A minibinder for an IPExxxVDY family protein

The surface covered by the binder was a patch of short strands and neighbouring loops on an IPExxxVDY family protein from a Chitinophagales bacterium. Leucine and isoleucine side chains lay there among glutamines and charged residues. Nothing was tested at the bench, so all structures and effects on binding below are computed predictions.

The target sequence was: MKIPAVYNLSHLSKNIIGLPDSQFSGVLLGIATQVKEYQLCWHLNKILHFNLQRGEDVEIINKKKNKTSVFSFFRFEDDLDKKITYVVANKHHGEYLIPEVKQVDYLLLIRGELSLVQQENLVLQLKNIPIIQLVILLEYGRLRSRNNLTFE

The starting binder, 91 residues long, was: DEDEYDYEISLKQLKELIEAQLKLLENHLKEPEENKDPDEDLIKQIKKLIKKFKKISKESDDAEELNKFLDEEKDNYENLFKIIDKIEEKN

The predicted pose of the binder on its target:
């Protein structure tokens, strides 16, 4: 019996868990801004006391077009609060990581428990950053492209 | 049914984005008074884009129309900001 190496363990894990990631713990924000990702993350680190550091770009492969799109990716793991914060570009040369929200330039994702007060304070802090033009709260579970945000 | 998620960016939020982008353009127009050698072509492009943003902000209450406008003007405003950012790098 042959077991394809690429997919058998991953497939078994999905079946054993039996759950899509339909219960999301955290917050997902869309950010509109004219500045580049390094400048955005610098402001977030300074003002919100994050330590966002650049990771490997998120790659999306479109096999029909033989095309790979890459999206800048930043990560901050806060072990004390048991949270992981991500910033990822939503656009690369006319392609989108989350096409449902094309006016969003960057996605800010925090995985972990946040109270409603913490979420509201985060949004208010972001809105007070002069280079940020729009902050929107996105409902993770309603994004058809949400699997692009798993960041494993 | 598959396009229902396109409603997560509300008409109000699109108007907020347009007003934020308009305000940024207007602020940069005021800055040329400090520059003794203003780039007249840049000033003309900023004024042209301000007119477009003011028009759509006043005349449209349609989210699809606002999304289309923002998509169509994205390259123009991004290019303008690249030029503006180069001028302001000394500040």
């Amino acid at each position: 019996m042959k077991i394809p190496a690429v997919y058998n363990l991953s497939h078994l894990s999905k079946n054993i868990i039996g759950l899509p990631d339909s219960q999301f713990s955290g917050v997902l924000l869309g950010i509109a801004t004219q500045v580049k990702e390094y400048q955005l993350c610098w402001h977030l680190n300074k003002i919100l006391h994050f330590n966002l550091q650049r990771g490997e770009d998120v790659e999306i492969i479109n096999k029909k077009k033989n095309k790979t799109s890459v999206f800048s990716f930043f990560r901050f793991e806060d072990d004390l609060d048991k949270k992981i914060t991500y910033v990822v570009a939503n656009k690369h040369h006319g392609e989108y990581l989350i096409p449902e929200v094309k006016q969003v330039d960057y996605l800010l994702l925090i995985r972990g428990e946040l109270s409603l007060v913490q979420q509201e304070n985060l949004v208010l802090q972001l809105k007070n950053i002069p280079i940020i033009q729009l902050v929107i709260l996105l409902e993770y579970g309603r994004l058809r492209s949400r699997n692009n945000l798993t960041f494993e | 049914d598959e396009d229902e998620y396109d409603y997560e960016i509300s008409l109000k939020q699109l108007k907020e984005l347009i007003e934020a982008q308009l305000k940024l353009l207007e602020n940069h127009l005021k800055e040329p008074e400090e520059n003794k050698d203003p780039d007249e072509d840049l000033i003309k492009q900023i004024k042209k884009l301000i007119k477009k943003f003011k028009k759509i902000s006043k005349e449209s209450d349609d989210a699809e129309e606002l999304n289309k406008f923002l998509d169509e003007e994205k390259d123009n405003y991004e290019n303008l900001f690249k030029i503006i950012d180069k001028i302001e790098e000394k500040n």

The binder met the target through its N-terminal loop and its first and third helices. Every substitution was made in the binder, on the current lead, which at first was the starting design.

Trial 1 combined E8Q and A20E. Loop residue E8 had no steady target contact, while A20, in helix 1, rested against target Q133. The pair was expected to weaken the complex greatly and was dropped. The variant could not be placed reliably on the target. A glutamate may have crowded Q133, but the two effects could not be separated.

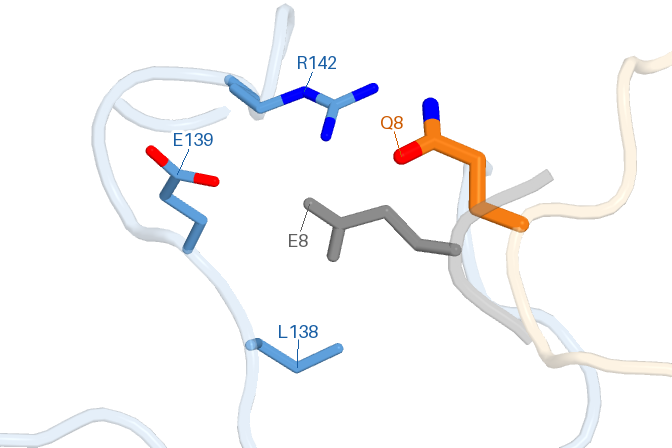
E8Q near target L138, E139 and R142, overlaid on the earlier pose, with the old side chain gray, the new one orange and target residues blue. Throughout, dashed lines are the polar contacts of just the one model drawn; the description keeps to bonds found in a majority of the models.

Trial 2 made L17S in helix 1, where leucine lay against target Q103 and L134. With serine in the current lead, predicted binding fell sharply, and no dependable pose emerged. A small polar side chain probably left the nonpolar surface of L134 uncovered. Leucine stayed.

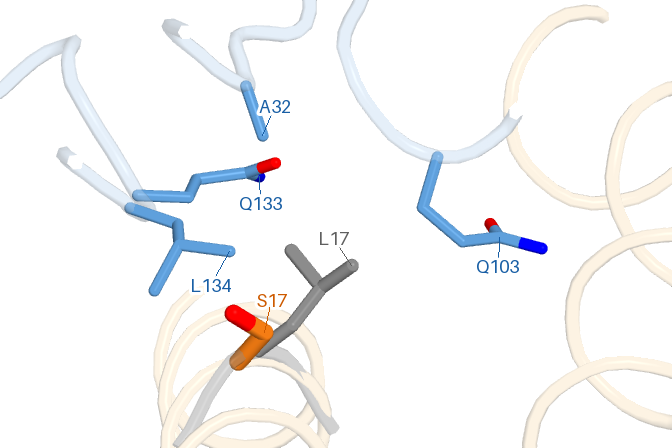
L17S overlaid on the earlier pose, with target A32, Q103, Q133 and L134.

Trial 3 made E78I in helix 3, where glutamate only grazed target K91. By the model's reckoning, this variant was a far weaker binder, and it was discarded. Its placement was uncertain, but an acid near that lysine may have mattered more than the slight contact suggested.

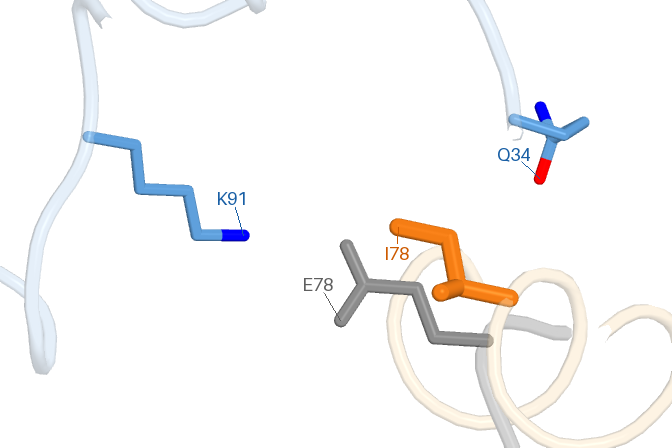
E78I with target Q34 and K91.

Trial 4 made A20V, replacing the alanine against target Q133. Valine was expected to weaken the complex and was not kept. No trustworthy pose was found. Valine is bulkier than alanine and less comfortable in a helix, and either property could have been responsible.

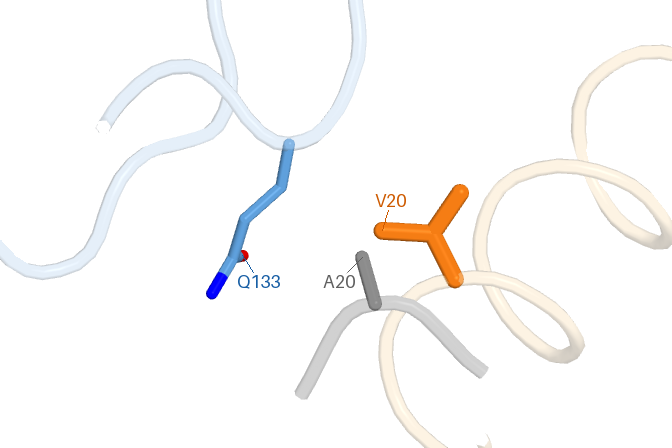
A20V beside target Q133.

Trial 5 paired E2N with Q13K. Loop residue E2 brushed target R144, and Q13, in helix 1, leaned on target I136. When both entered the current lead, modelled binding became much weaker, so neither was retained. The binder had no settled position. The pair added net positive charge, perhaps unwelcome on a surface bearing several lysines and arginines.

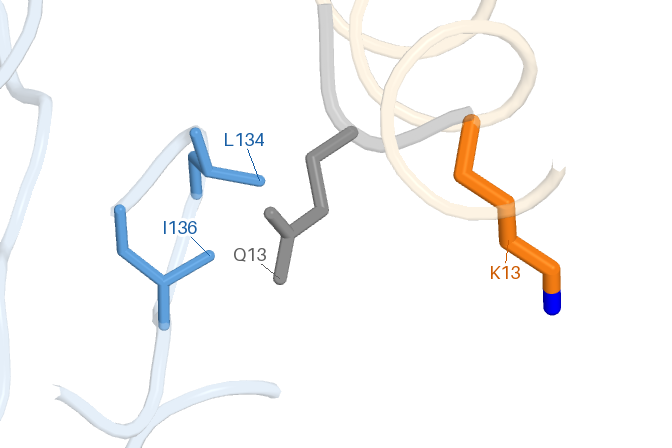
Q13K overlaid on the earlier pose, with target L134 and I136.

Trial 6 combined E2L and I9V. E2 made its glancing contact with target R144, while loop residue I9 nestled against target V101, Q103 and I136. The model judged the variant a weaker binder, and it was set aside without a reliable pose. Valine, one carbon smaller, may have filled that site less well, although E2L could also have contributed.

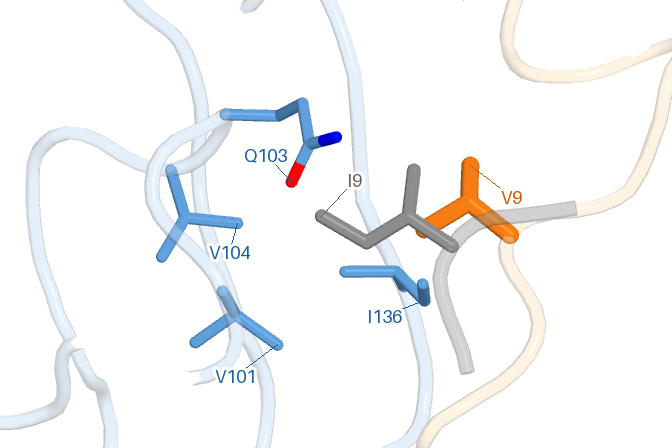
I9V among target V101, Q103, V104 and I136.

Trial 7 made N67Y and Y77H in helix 3. N67 hydrogen-bonded to target Q103, and Y77 lightly touched target Q34. Together they were expected to weaken the complex severely, and both were dropped. The pose was unresolved. A large ring might not reproduce the short amide's hydrogen bond, but neither substitution was tested alone.

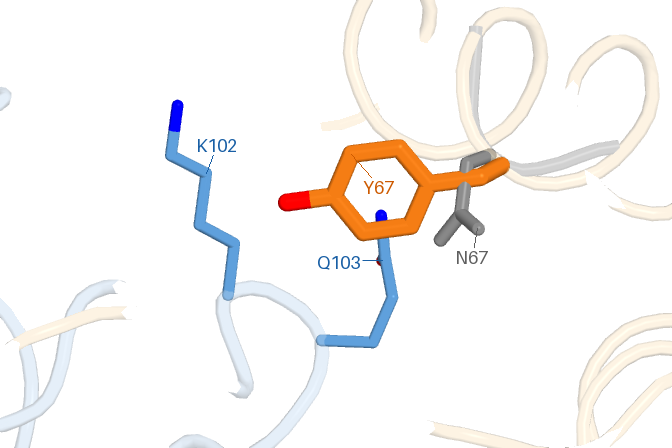
N67Y overlaid on the earlier pose, with target K102 and Q103.

Trial 8 made L70E in helix 3, where leucine sat against target Q103. Introducing glutamate greatly reduced predicted binding, so leucine remained. No convincing arrangement was found. Shielding a charge from water is costly, which may explain the result if this position was partly buried.

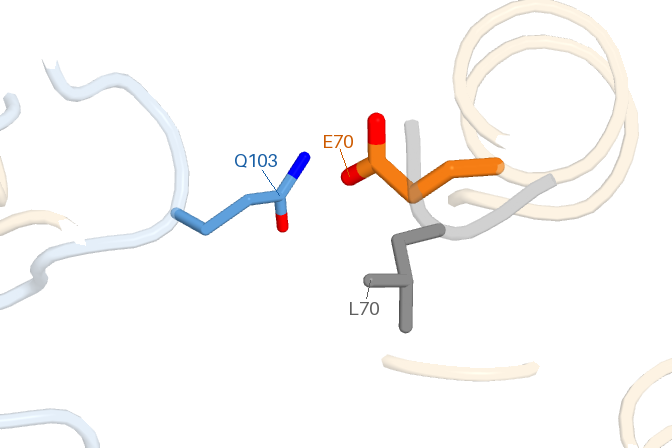
L70E overlaid on the earlier pose, beside target Q103.

Trial 9 made E8I, at the loop position that lacked a steady contact. By the model's reckoning, the variant was a stronger binder, and it became the current lead. I8 settled against target E100 and V101. Binder D1 also gained a salt bridge with target R144, and binder Q13 reached target L134. Isoleucine probably offered useful nonpolar surface while removing a negative charge near E100.

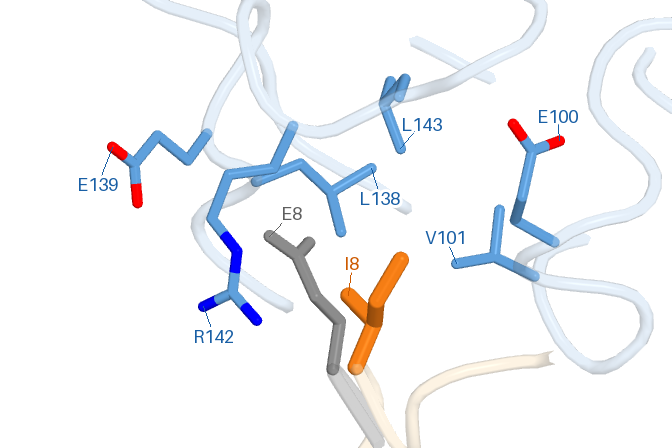
E8I with target E100, V101, L138, E139, R142 and L143.

Trial 10 made Q13L, where glutamine now touched target L134 and I136. The substitution was expected to weaken the complex and was rejected. Leucine touched the same residues, but the binder shifted, losing the D1 salt bridge and the contacts of I8 with target E100 and V101. Matching nonpolar neighbours apparently did not make up for disturbing the loop.

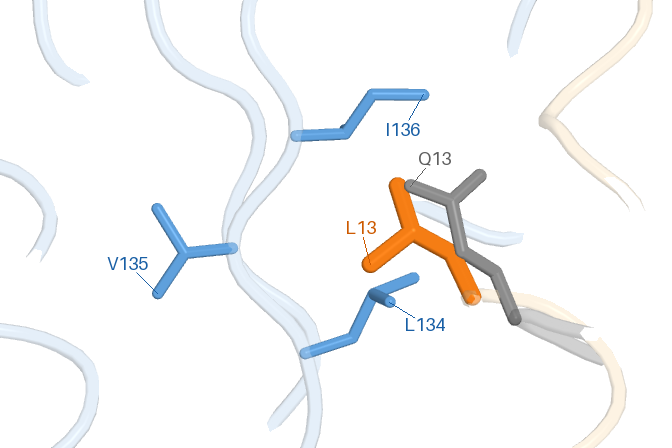
Q13L with target L134, V135 and I136.

Trial 11 combined L14P and N67R. L14, in helix 1, skimmed target Q103, to which N67 made hydrogen bonds, including one involving backbone. With both in the current lead, computed binding dropped steeply, and the lead stood. No reliable pose remained. Proline could have disrupted the helix, and arginine could have spoiled the hydrogen bonding.

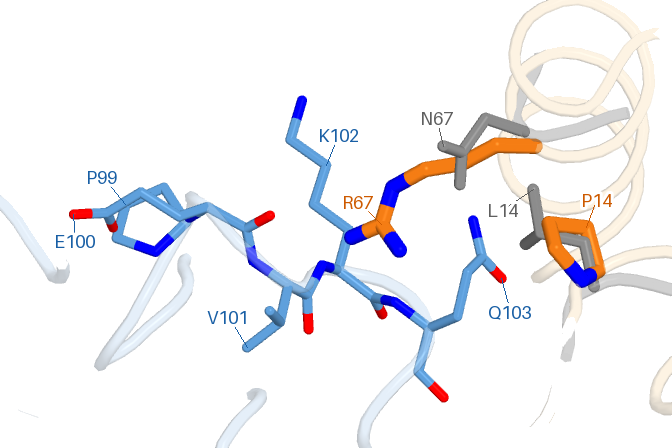
N67R and L14P overlaid on the earlier pose, with target P99, E100, V101, K102 and Q103.

Trial 12 made L17F, replacing the leucine against target Q103 and L134. The model rated this variant a much weaker binder and could not place it with confidence, so it was abandoned. Since serine had also fared badly, the site seemed to need leucine's size and shape as well as its nonpolar character.

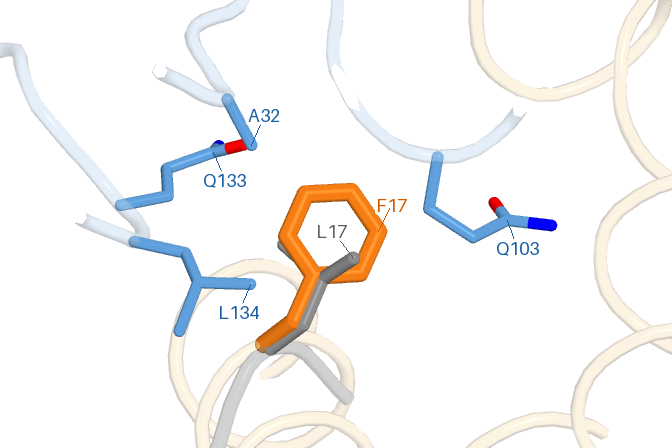
L17F overlaid on the earlier pose, with target A32, Q103, Q133 and L134.

Trial 13 paired Q13D with K82D. Q13 lay on target L134 and I136, while K82, in helix 3, had no lasting target contact. The pair was expected to strengthen the complex and was carried forward. D13 kept both neighbours, and D82 formed a salt bridge with target K36. The D1 salt bridge was lost, as was the packing of binder K74 on target K91. Reversing the charge near K36 was a plausible source of the gain, though its share was not isolated.

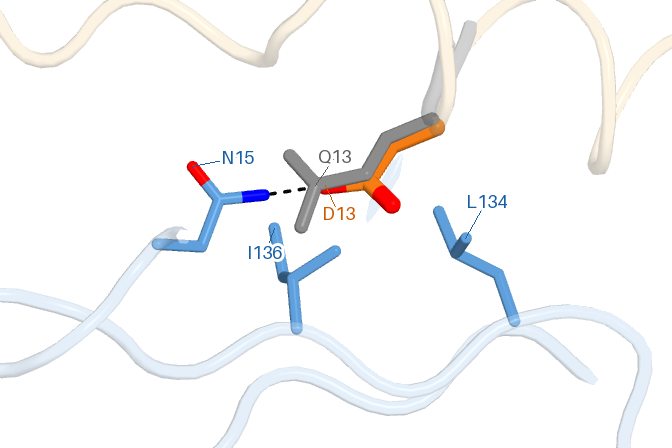
Q13D with target N15, L134 and I136, the old binder overlaid on the new pose.

Trial 14 made D71L in helix 3, where aspartate hydrogen-bonded to target Q103. When leucine entered the current lead, predicted binding improved, and the substitution was kept. L71 lay against target K102 and Q103, while binder I9 lost touch with target V101. Lysine and glutamine have nonpolar stems, and covering them was probably worth more than the hydrogen bond.

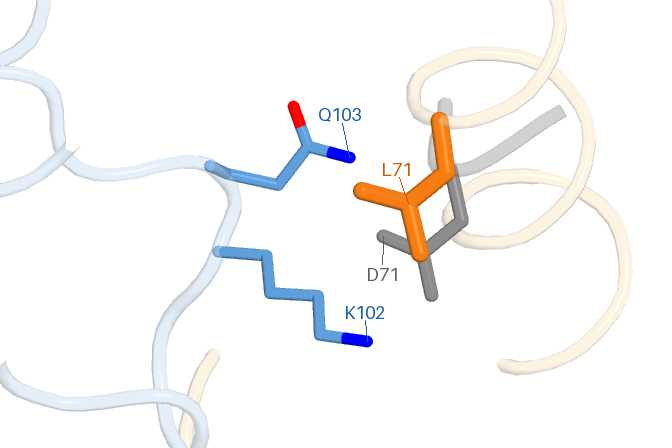
D71L beside target K102 and Q103.

Trial 15 made E2D and E78D. In the current lead, E2 formed a salt bridge with target K65, and E78 formed one with target K91 while lying near the like charge of target D105. By the model's reckoning, the variant was a stronger binder, and it took over as the current lead. D2 merely brushed target R144. D78 stayed near D105, kept its salt bridge and added a hydrogen bond to target Q34, while binder K74 gained contact with target K102. The shorter acid at 78 may have fitted better, but E2D could have shared the credit.

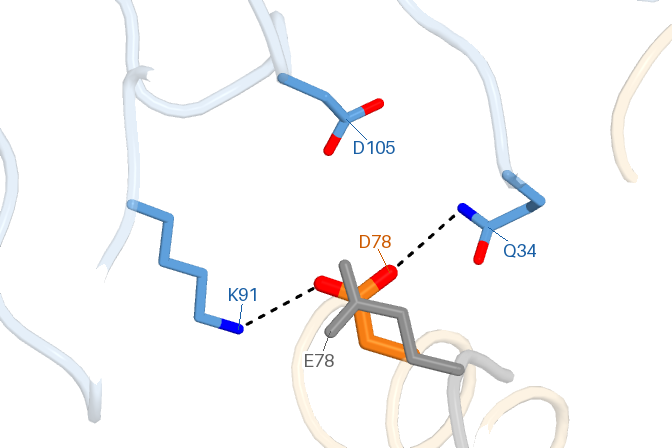
E78D with target Q34, K91 and D105.

Trial 16 combined A20R and L71F. A20 rested on target Q133, and L71 on target Q103. The pair was expected to weaken the complex greatly and was not adopted. Yet R20 still touched Q133 and hydrogen-bonded to the backbone of target I132, and F71 reached target E100, K102 and Q103. Binder K74 gained contact with Q103, and binder D75 bonded to target Y96 and K102, while D78 lost its hydrogen bond to target Q34. These mostly added contacts did not explain so large a decline.

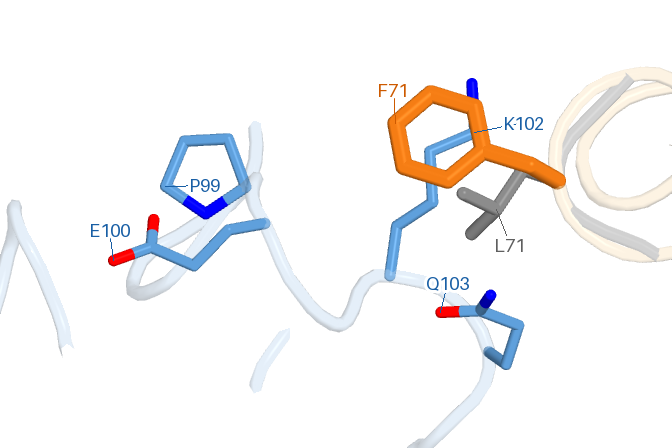
L71F with target P99, E100, K102 and Q103, the old binder overlaid on the new pose.

The best design overall came from trial 15 and carried E2D, E8I, Q13D, D71L, E78D and K82D. It was predicted to bind far better than the starting design, with a confidently modelled interface.

Its sequence was: DDDEYDYIISLKDLKELIEAQLKLLENHLKEPEENKDPDEDLIKQIKKLIKKFKKISKESDDAEELNKFLLEEKDNYDNLFDIIDKIEEKN

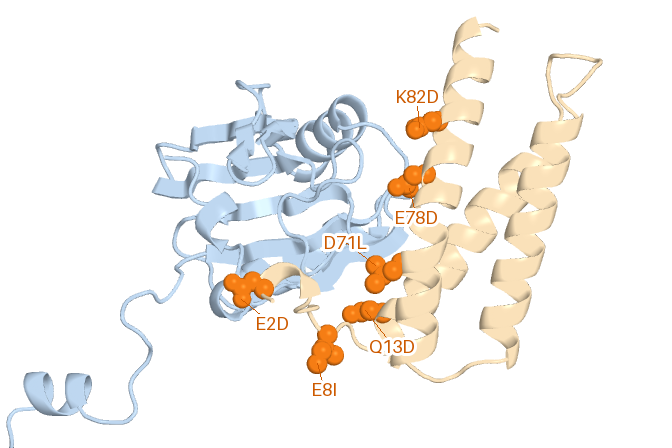
The whole final complex, with the target pale blue, the binder pale orange and side chains that differ from the start as orange spheres.

The predictions favored well-fitted nonpolar side chains around target L134 and I136, supplied by binder I9 and L17, with a small alanine at 20 against target Q133. Position 13 accommodated aspartate despite its nonpolar neighbours. In the loop, isoleucine was favored over glutamate at 8, although in the final model it was Y5 and Y7 that lay against target E100, with Y7 also reaching target L138 and L143.

Along helix 3, the predictions favored N67 hydrogen-bonding to target Q103, with leucines at 70 and 71. Further along, they favored complementary charges: binder K74 facing target D105, binder D75 and D78 facing target K91, and binder D82 facing target K36. Binder Y77, D78 and F81 gathered around target Q34.

The single substitutions to avoid were serine or phenylalanine at 17, valine at 20, leucine at 13, glutamate at 70 and isoleucine at 78. Proline in helix 1 and large residues at 67 or 71 were suspect, but appeared only in pairs. Overall, the predictions favored close fit and acids placed beside the target's lysines over added bulk.